User: A lysine sits on a strand among exposed leucines in my target, the FAD-binding domain of maize nitrate reductase [NADH] 1. How does this antibody Fv engage it?

Target: REKIHCRLVGKKELSRDVRLFRFSLPSPDQVLGLPIGKHIFVCASIEGKLCMRAYTPTSMVDEIGHFDLLVKVYFKNEHPKFPNGGLMTQYLDSLPVGSYIDVKGPLGHVEYT

Starting antibody: VH: QVQLVQSGAEVKKPGASVKVSCKGSGYTSFNQIIHWVRQAPGQRLEWIGEIFTLLAIAKYNQKFKGRVTLTVDISASTAYMELSSLRSEDTAVYYCAREYLRFNLSWFDIWGQGTLVTVSS VL: DVVMTQSPLSLPVTPGEPASISCRSSQSLQNSDGNILLNWYLQKPGQSPQLLIYGATNRFSGVPDRFSGSGSGTDFTLKISRVEAEDVGVYYCMQTLENPWTFGQGTKVEIK

Backbone model:
């Protein structure tokens, strides 16, 4: 499945370790078209390795052209069994607004209004 | 189409508590950041706190130090603000408002109609 | 807390004339990404506040173009190029840089 490039357009710290990330789709007329109970994959190169993690988007606003990710950040040295924490969640937390991420399937249809 | 509808006016005695409700209408899922703001007669607007309804994560203005509690009932699409140990200075109109977030900018795009709370002996 | 100071607190105007409202913050409202965390609200008589300007300079959807915002750092201005009768009410600036979010005292605009 083709990757789509989504721009980080909003970032809010809800608590010490919970973030809300808002991403725009490539066109303001698009929707993810994600079937109920399905997820998207966020893809990134982290420490020279390709990483892919599943996320189920949510939305705080019924606006076409955007989706939200609700992410718990797993920091380094906070969990004895996982000293490096969650690499993808830390990567997402490090992104400045305006950055892009790569997202891929399973994706539904692009819908226009 | 999205609205925030608040509970009616209340009259309370000093030392009592008040619980103001803020119901979101027009949807079946309550996934918002709801803020509470008050305005005493002739005074400026004052921020009380916020709650992310989906996870019930709240942040508070330290001025209210343990007197305010923000809660949510997701199934009722309703946020609540409870203020305890009421004083006459707490007489105000209390508003709920929805936060809209874009490019790390935030603002209140939807406000409830306000709830007058009067504290008198 | 970030202190927000407005002037004037009372602003009687003649319809069709311009109006200007100042807001100063006790510290810079510019975020590390360059955004300015300053909003303007209007509270018309008997109503809840409504957003006019976000990010110091951006008009909210549906707000007439006679309203404009400017400023940076700690000094901000809201201008109404031609005041209309429907513009009466109390204008507030608000910062969202840090908790608690704080408002100015308000500027009451009224027709004289």
């Amino acid at each position: 499945r083709e990757k789509i490039h989504c721009r980080l357009v909003g970032k809010k710290e809800l608590s010490r370790d919970v973030r809300l990330f808002r991403f725009s789709l490539p066109s303001p007329d698009q929707v993810l078209g994600l079937p109920i109970g399905k997820h998207i994959f966020v893809c990134a190169s982290i420490e020279g390795k390709l990483c892919m993690r599943a996320y189920t988007p949510t939305s705080m606003v019924d606006e076409i052209g955007h989706f939200d990710l609700l992410v718990k950040v797993y920091f380094k040295n906070e969990h004895p069994k996982f000293p490096n924490g969650g690499l993808m969640t830390q990567y997402l937390d490090s992104l400045p607004v305006g950055s892009y991420i790569d997202v891929k399937g399973p994706l539904g249809h692009v819908e226009y209004t | 189409q999205v609205q925030l509808v608040q509970s009616g006016a209340e009259v309370k005695k000093p030392g009592a508590s008040v619980k103001v409700s803020c119901k979101g209408s027009g949807y079946t899922s309550f996934n918002q950041i709801i803020h509470w703001v008050r305005q005493a007669p002739g005074q400026r607007l004052e921020w009380i706190g916020e709650i992310f309804t989906l996870l019930a994560i709240a942040k508070y203005n330290q001025k209210f130090k343990g007197r305010v509690t923000l809660t949510v009932d997701i199934s009722a699409s309703t946020a609540y603000m409870e203020l305890s140990s009421l004083r006459s200075e707490d007489t105000a109109v209390y508003y709920c408002a929805r936060e809209y977030l874009r490019f790390n900018l935030s603002w209140f795009d939807i406000w409830g109609q306000g709830t007058l709370v009067t504290v008198s002996s | 807390d970030v202190v927000m100071t407005q002037s004037p607190l009372s602003l009687p105007v003649t319809p069709g004339e311009p109006a200007s409202i100042s807001c100063r913050s006790s510290q810079s409202l510019q975020n590390s990404d360059g955004n300015i965390l300053l909003n303007w609200y209007l509270q018309k008589p008997g109503q809840s506040p409504q957003l006019l300007i976000y990010g110091a300079t951006n008009r909210f959807s549906g707000v007439p173009d006679r309203f404009s915002g400017s400023g940076s750092g700690t000094d901000f201005t809201l201008k109404i190029s031609r005041v209309e009768a429907e513009d009466v009410g109390v204008y507030y600036c608000m910062q969202t840089l840090e908790n608690p979010w704080t408002f100015g005292q308000g500027t009451k605009v009224e027709i004289k």

Reply: That lysine, target K12, forms salt bridges with heavy-chain E50 and E99, while heavy-chain F52, L55 and I57 cover the hydrophobic patch of target L14, V18 and L70. CDR-H3 follows the target strand from V9 to K12, and CDR-H1 meets the target loop around T58. Numbering is sequential along each chain, not by an antibody scheme. All structures and binding effects here are predicted by a model, not measured in a laboratory. Each variant is compared with the template, meaning the best design so far.

User: What does heavy-chain Y100→N do in CDR-H3?

Reply: It performs on a par with the template in silico and is not kept. Tyrosine rests against target V61 and hydrogen-bonds to E63. Asparagine keeps that bond and adds one to target R22 but loses V61, apparently an even trade of packing for polar contact.

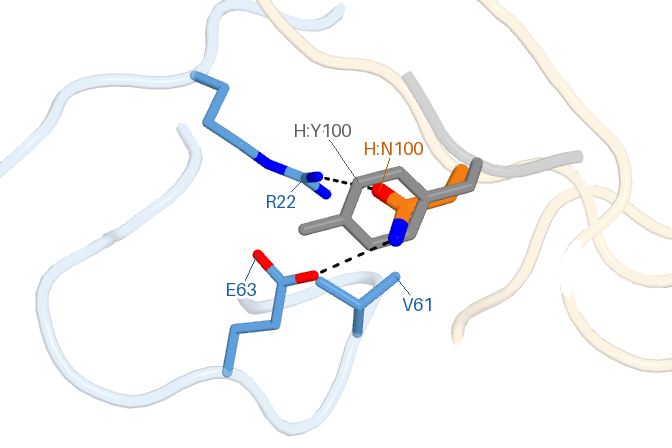
Heavy-chain Y100→N, with the old side chain gray, the new one orange, and target R22, V61 and E63 blue. In every panel, a dashed line is a polar contact in that particular model; the discussion ignores those that don't recur across predictions.

User: And heavy-chain Q32→Y, in CDR-H1?

Reply: The modelled interface deteriorates. Glutamine hydrogen-bonds to the backbone of target M60, whereas tyrosine finds no lasting partner. The antibody shifts, and heavy-chain N31 loses its original contacts. New hydrogen bonds to target T58, D62 and H66 apparently fail to compensate.

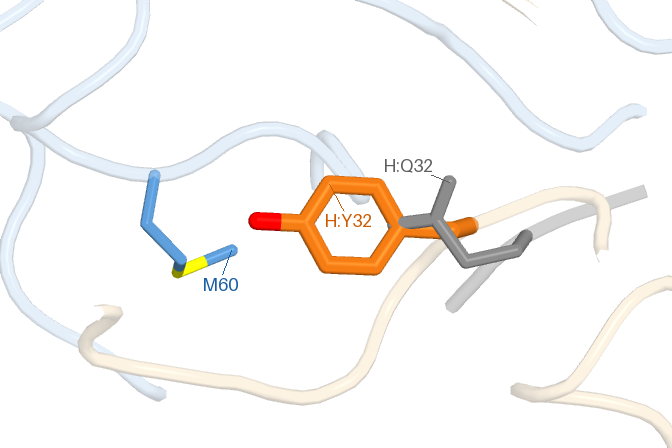
Heavy-chain Q32→Y beside target M60.

User: What about heavy-chain F103→V in CDR-H3?

Reply: It is computed to be neutral, so the template stands. The ring's packing against target V9 disappears, but the backbone hydrogen bond to V9 survives, and heavy-chain N104 gains another. Main-chain pairing may matter more here than the ring.

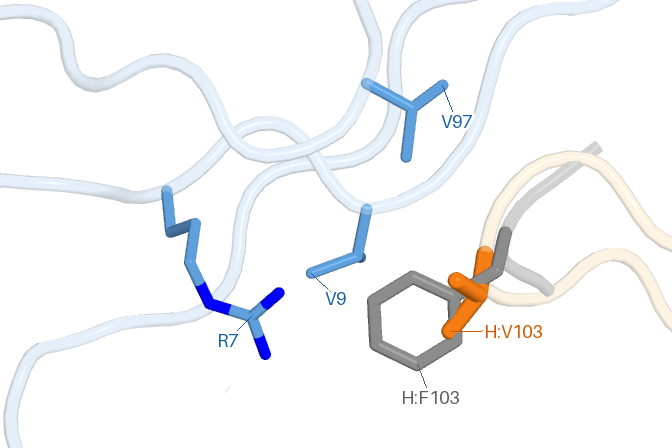
Heavy-chain F103→V with target R7, V9 and V97.

User: How does heavy-chain I57→Y fare in CDR-H2?

Reply: It underperforms in silico. Tyrosine retains isoleucine's contacts with target L14 and V18 and also reaches S15. Elsewhere, heavy-chain N31 loses target T58 and M60, and heavy-chain N104 trades its bond to target K11 for one to V9. Accommodating the larger ring may unsettle the other loops.

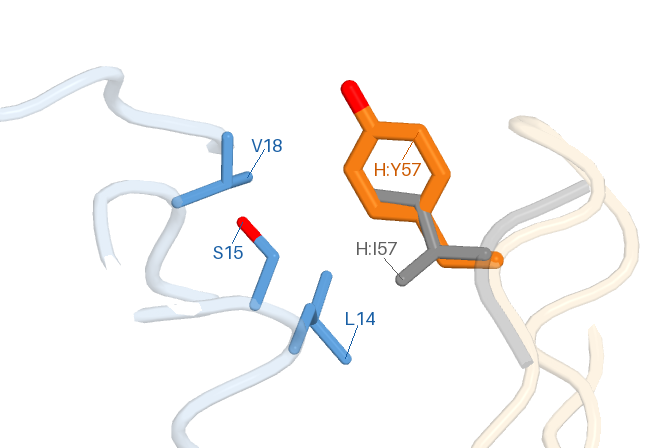
Heavy-chain I57→Y with target L14, S15 and V18.

User: Suppose heavy-chain A58→P and L101→F come together?

Reply: The modelled interface holds level, and neither is adopted. Position 58, in CDR-H2, has no stable target contact either way. In CDR-H3, phenylalanine keeps leucine's packing along target G10, K11 and K12 and its backbone bond to R22, while adding packing against L20 and R22. Heavy-chain N31 loses its original contacts, possibly offsetting that gain, though the mutations' effects cannot be separated.

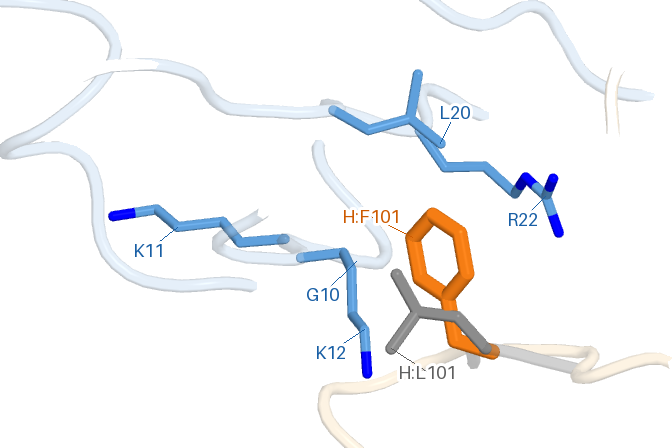
Heavy-chain L101→F with target G10, K11, K12, L20 and R22.

User: And heavy-chain L101→V alone?

Reply: That is computed to be strongly unfavorable. Leucine lies along target G10 to K12, but with valine the antibody cannot be placed reliably. Since phenylalanine is tolerated in the paired variant, valine may be too short, or its branching near the backbone may distort the loop.

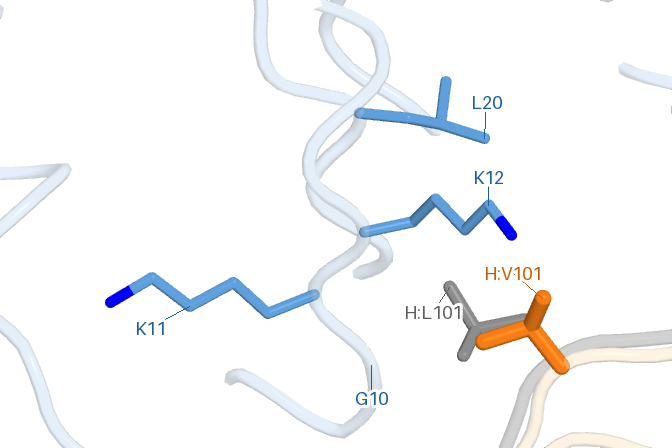
Heavy-chain L101→V with target G10, K11, K12 and L20.

User: What happens with heavy-chain N31→W in CDR-H1?

Reply: The modelled interface deteriorates sharply. Asparagine hydrogen-bonds to target T58 and the S59 backbone and touches M60. With tryptophan, no dependable binding arrangement emerges, which suggests too little room for an indole beside this loop.

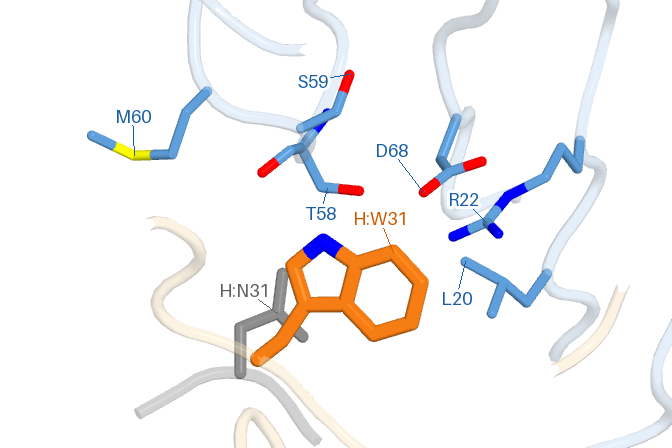
Heavy-chain N31→W with target residues including T58, S59 and M60.

User: What does heavy-chain N104→G do in CDR-H3?

Reply: This variant outperforms in silico and becomes the template. Asparagine bonds to the backbone of target K11 and touches V97. Glycine instead pairs backbone to backbone with target V9, and light-chain D33 takes up contact with V97. Some CDR-H1 and CDR-H2 contacts lapse, but removing the side chain plausibly lets CDR-H3 settle against the strand.

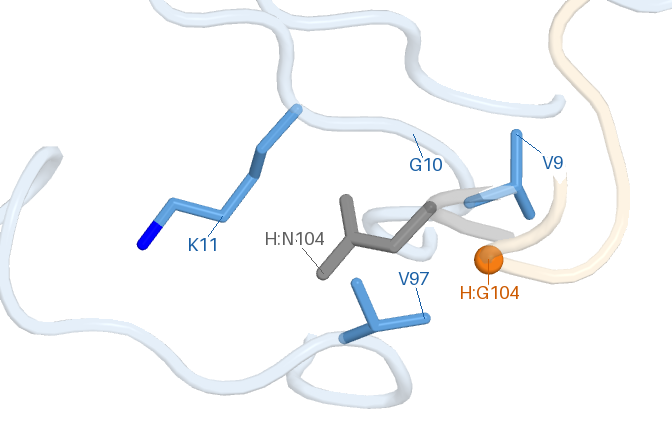
Heavy-chain N104→G with target V9, G10, K11 and V97.

User: On that template, what about heavy-chain N31→A?

Reply: The modelled interface improves slightly, and alanine is carried forward. Asparagine by now holds only a hydrogen bond to the backbone of target T58, and alanine makes no persistent contact. The contacts do not explain the gain, though a preference for small residues would also fit the tryptophan result.

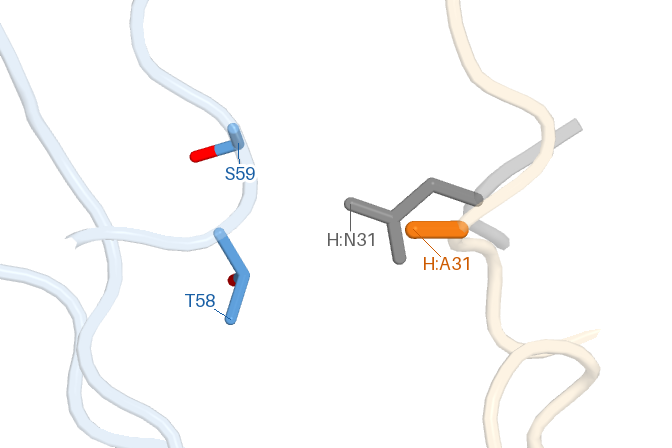
Heavy-chain N31→A beside target T58 and S59.

User: And heavy-chain I33→L, also in CDR-H1?

Reply: It makes no appreciable computed difference, so isoleucine stays. Both isomers lie against target K12, whose long aliphatic stem can suit either hydrocarbon side chain.

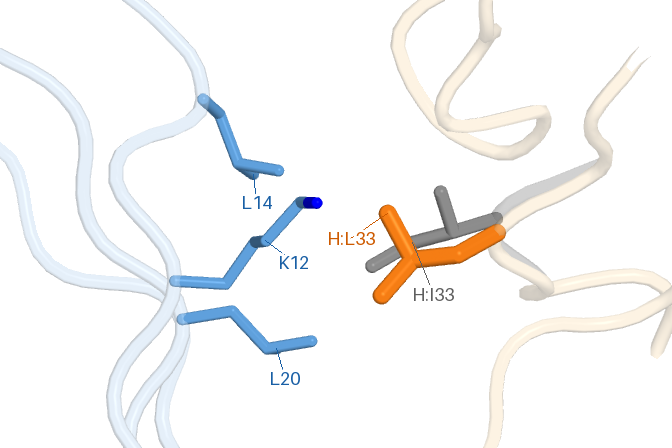
Heavy-chain I33→L with target K12, L14 and L20.

User: How does heavy-chain Y100→W fare?

Reply: It is computed to be slightly favorable and joins the template. Tyrosine at this stage only grazes target R22 and H66, while tryptophan packs against both. Its broader ring probably offers more surface to the flat guanidinium and imidazole groups. Heavy-chain S29 and L101 also gain contact with target M60 and K12, respectively.

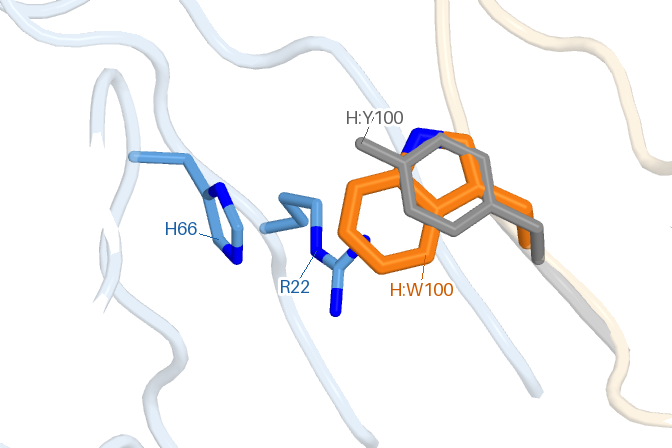
Heavy-chain Y100→W beside target R22 and H66.

User: What about heavy-chain S29→N together with L105→G?

Reply: The pair ties with the template in silico and is left out. In CDR-H1, position 29 exchanges packing against target M60 for hydrogen bonds with T58 and D62. Position 105, in CDR-H3, has no regular target partner before or after. Exposed hydrogen bonds compete with water, which may be why the new ones bring no net benefit.

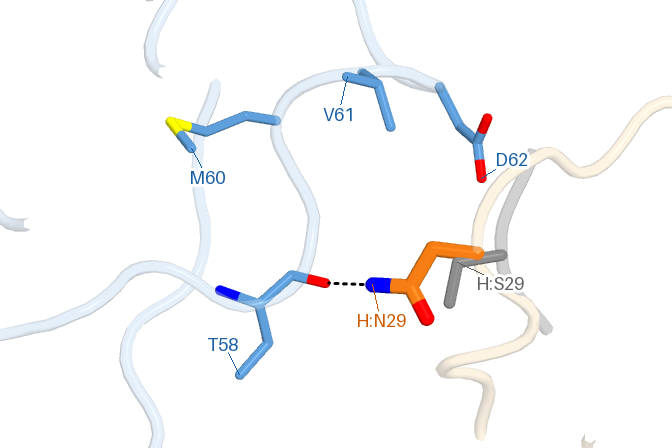
Heavy-chain S29→N with target T58, M60, V61 and D62.

User: And heavy-chain I33→L with F103→M?

Reply: This combination underperforms in silico. Leucine still contacts target K12, and methionine keeps the backbone bond to target V9 while adding packing against R7 and V9. However, heavy-chain S29, E99 and L101 lose packing against target M60, K12 and G10, respectively. Those scattered losses may outweigh the local gain.

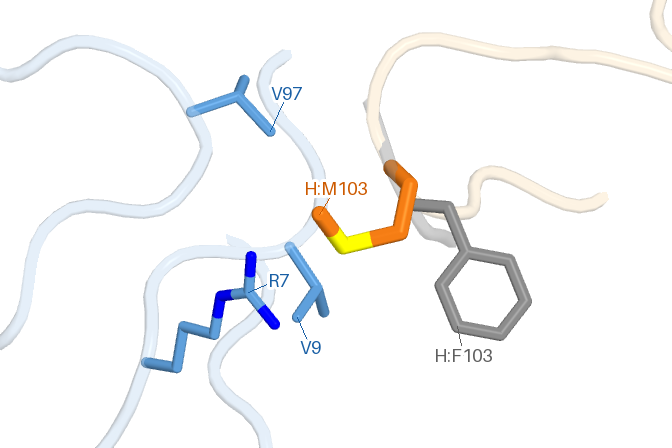
Heavy-chain F103→M with target R7, V9 and V97.

User: And heavy-chain I33→L with R102→G?

Reply: The modelled interface improves, and both mutations enter the template. Leucine now reaches target L20 as well as K12. In CDR-H3, arginine only skims target V9, S24, G65 and H66, and glycine just brushes V9. Heavy-chain L101 takes over packing against target R22 from W100, while contacts with target G10 and M60 lapse. Shedding a long, loosely engaged side chain may help the loops reseat. I33→L alone is neutral on an earlier template, but R102→G is never isolated, so the credit goes to the pair.

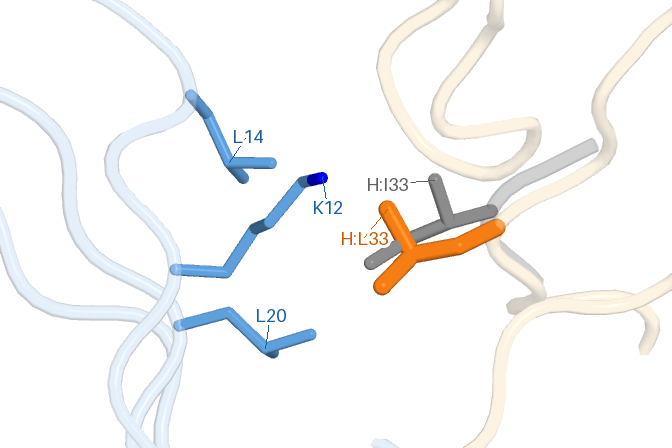
Heavy-chain I33→L near target K12, L14 and L20.

User: What does the reversal, heavy-chain W100→Y, do now?

Reply: It is computed to be about neutral, and tryptophan remains. The indole rests on target H66, whereas tyrosine makes only glancing contact with H66 and R22. New CDR-H1 backbone bonds to target S59 may compensate, so tryptophan's small advantage seems to depend on its surroundings.

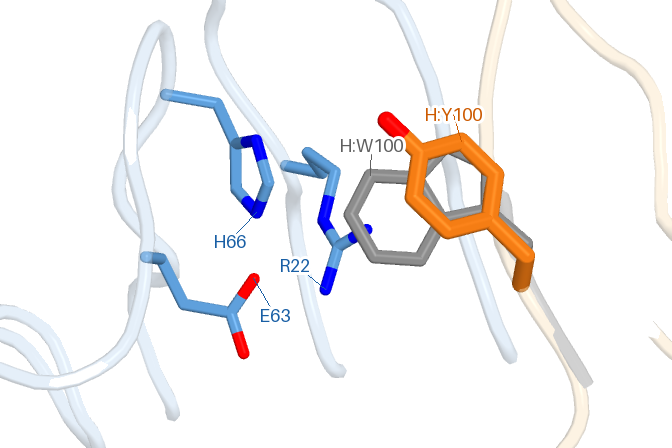
Heavy-chain W100→Y with target R22, E63 and H66.

User: What about heavy-chain F103→M by itself?

Reply: The modelled interface is no better or worse, so phenylalanine stays. Both make the backbone bond to target V9, as valine does, again suggesting that the side chain is secondary. CDR-H1 gains contacts with target S59 and V61, while heavy-chain L54 loses target T58.

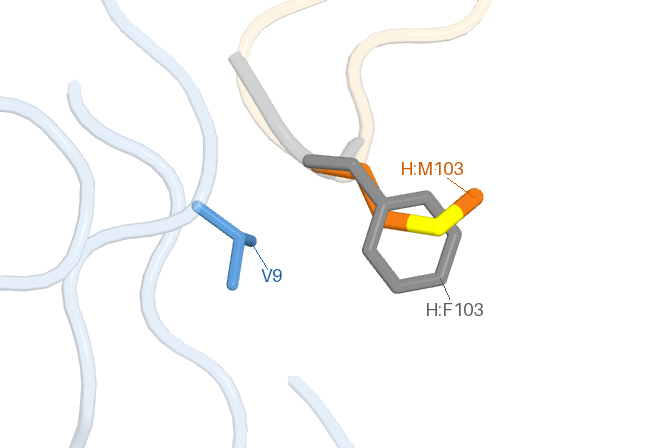
Heavy-chain F103→M beside target V9.

User: And heavy-chain T28→R in CDR-H1?

Reply: It matches the template in silico and is not adopted. Threonine touches target V61 and bonds through its backbone to D62. Arginine merely lies against D62, without the salt bridge their opposite charges might suggest. Restored packing elsewhere, against target M60 and R22, may balance the loss.

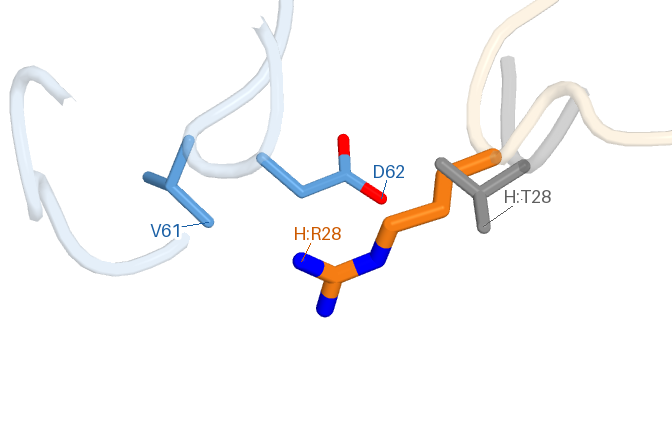
Heavy-chain T28→R beside target V61 and D62.

User: Which design is best overall?

Reply: The one carrying heavy-chain N31→A, I33→L, Y100→W, R102→G and N104→G, which far outperforms the starting antibody in silico and has a confidently predicted interface.

Final antibody: VH: QVQLVQSGAEVKKPGASVKVSCKGSGYTSFAQLIHWVRQAPGQRLEWIGEIFTLLAIAKYNQKFKGRVTLTVDISASTAYMELSSLRSEDTAVYYCAREWLGFGLSWFDIWGQGTLVTVSS VL: DVVMTQSPLSLPVTPGEPASISCRSSQSLQNSDGNILLNWYLQKPGQSPQLLIYGATNRFSGVPDRFSGSGSGTDFTLKISRVEAEDVGVYYCMQTLENPWTFGQGTKVEIK

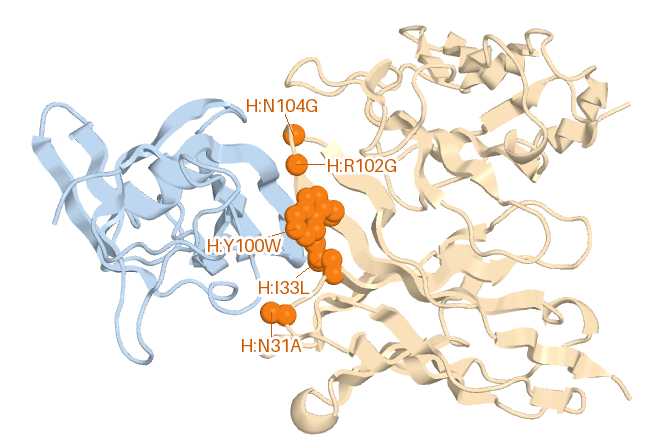
The final complex, with the target pale blue, the antibody pale orange and the mutated side chains as orange spheres.

User: What does this target want from a binder?

Reply: The predictions favor acidic partners for target K12, supplied by heavy-chain E50 and E99, within a hydrophobic surround: heavy-chain L33, F52, L55 and I57 over target K12, L14, L20 and L70. The glutamates, F52 and L55 are never varied, so their importance is inferred from contacts alone.

In CDR-H3, they favor backbone pairing with target V9 through heavy-chain positions 103 and 104, with some side-chain freedom at 103 and glycine at 104. Glycine also suits 102 when paired with L33. Position 101 calls for a sizeable hydrophobic residue such as leucine near target R22, and tryptophan at 100 offers at most a slight edge beside target H66. In CDR-H1, small alanine suits position 31.

The heavy-chain choices computed to be unfavorable are tryptophan at 31, tyrosine at 32 or 57, valine at 101, and L33 combined with M103 while R102 is still present.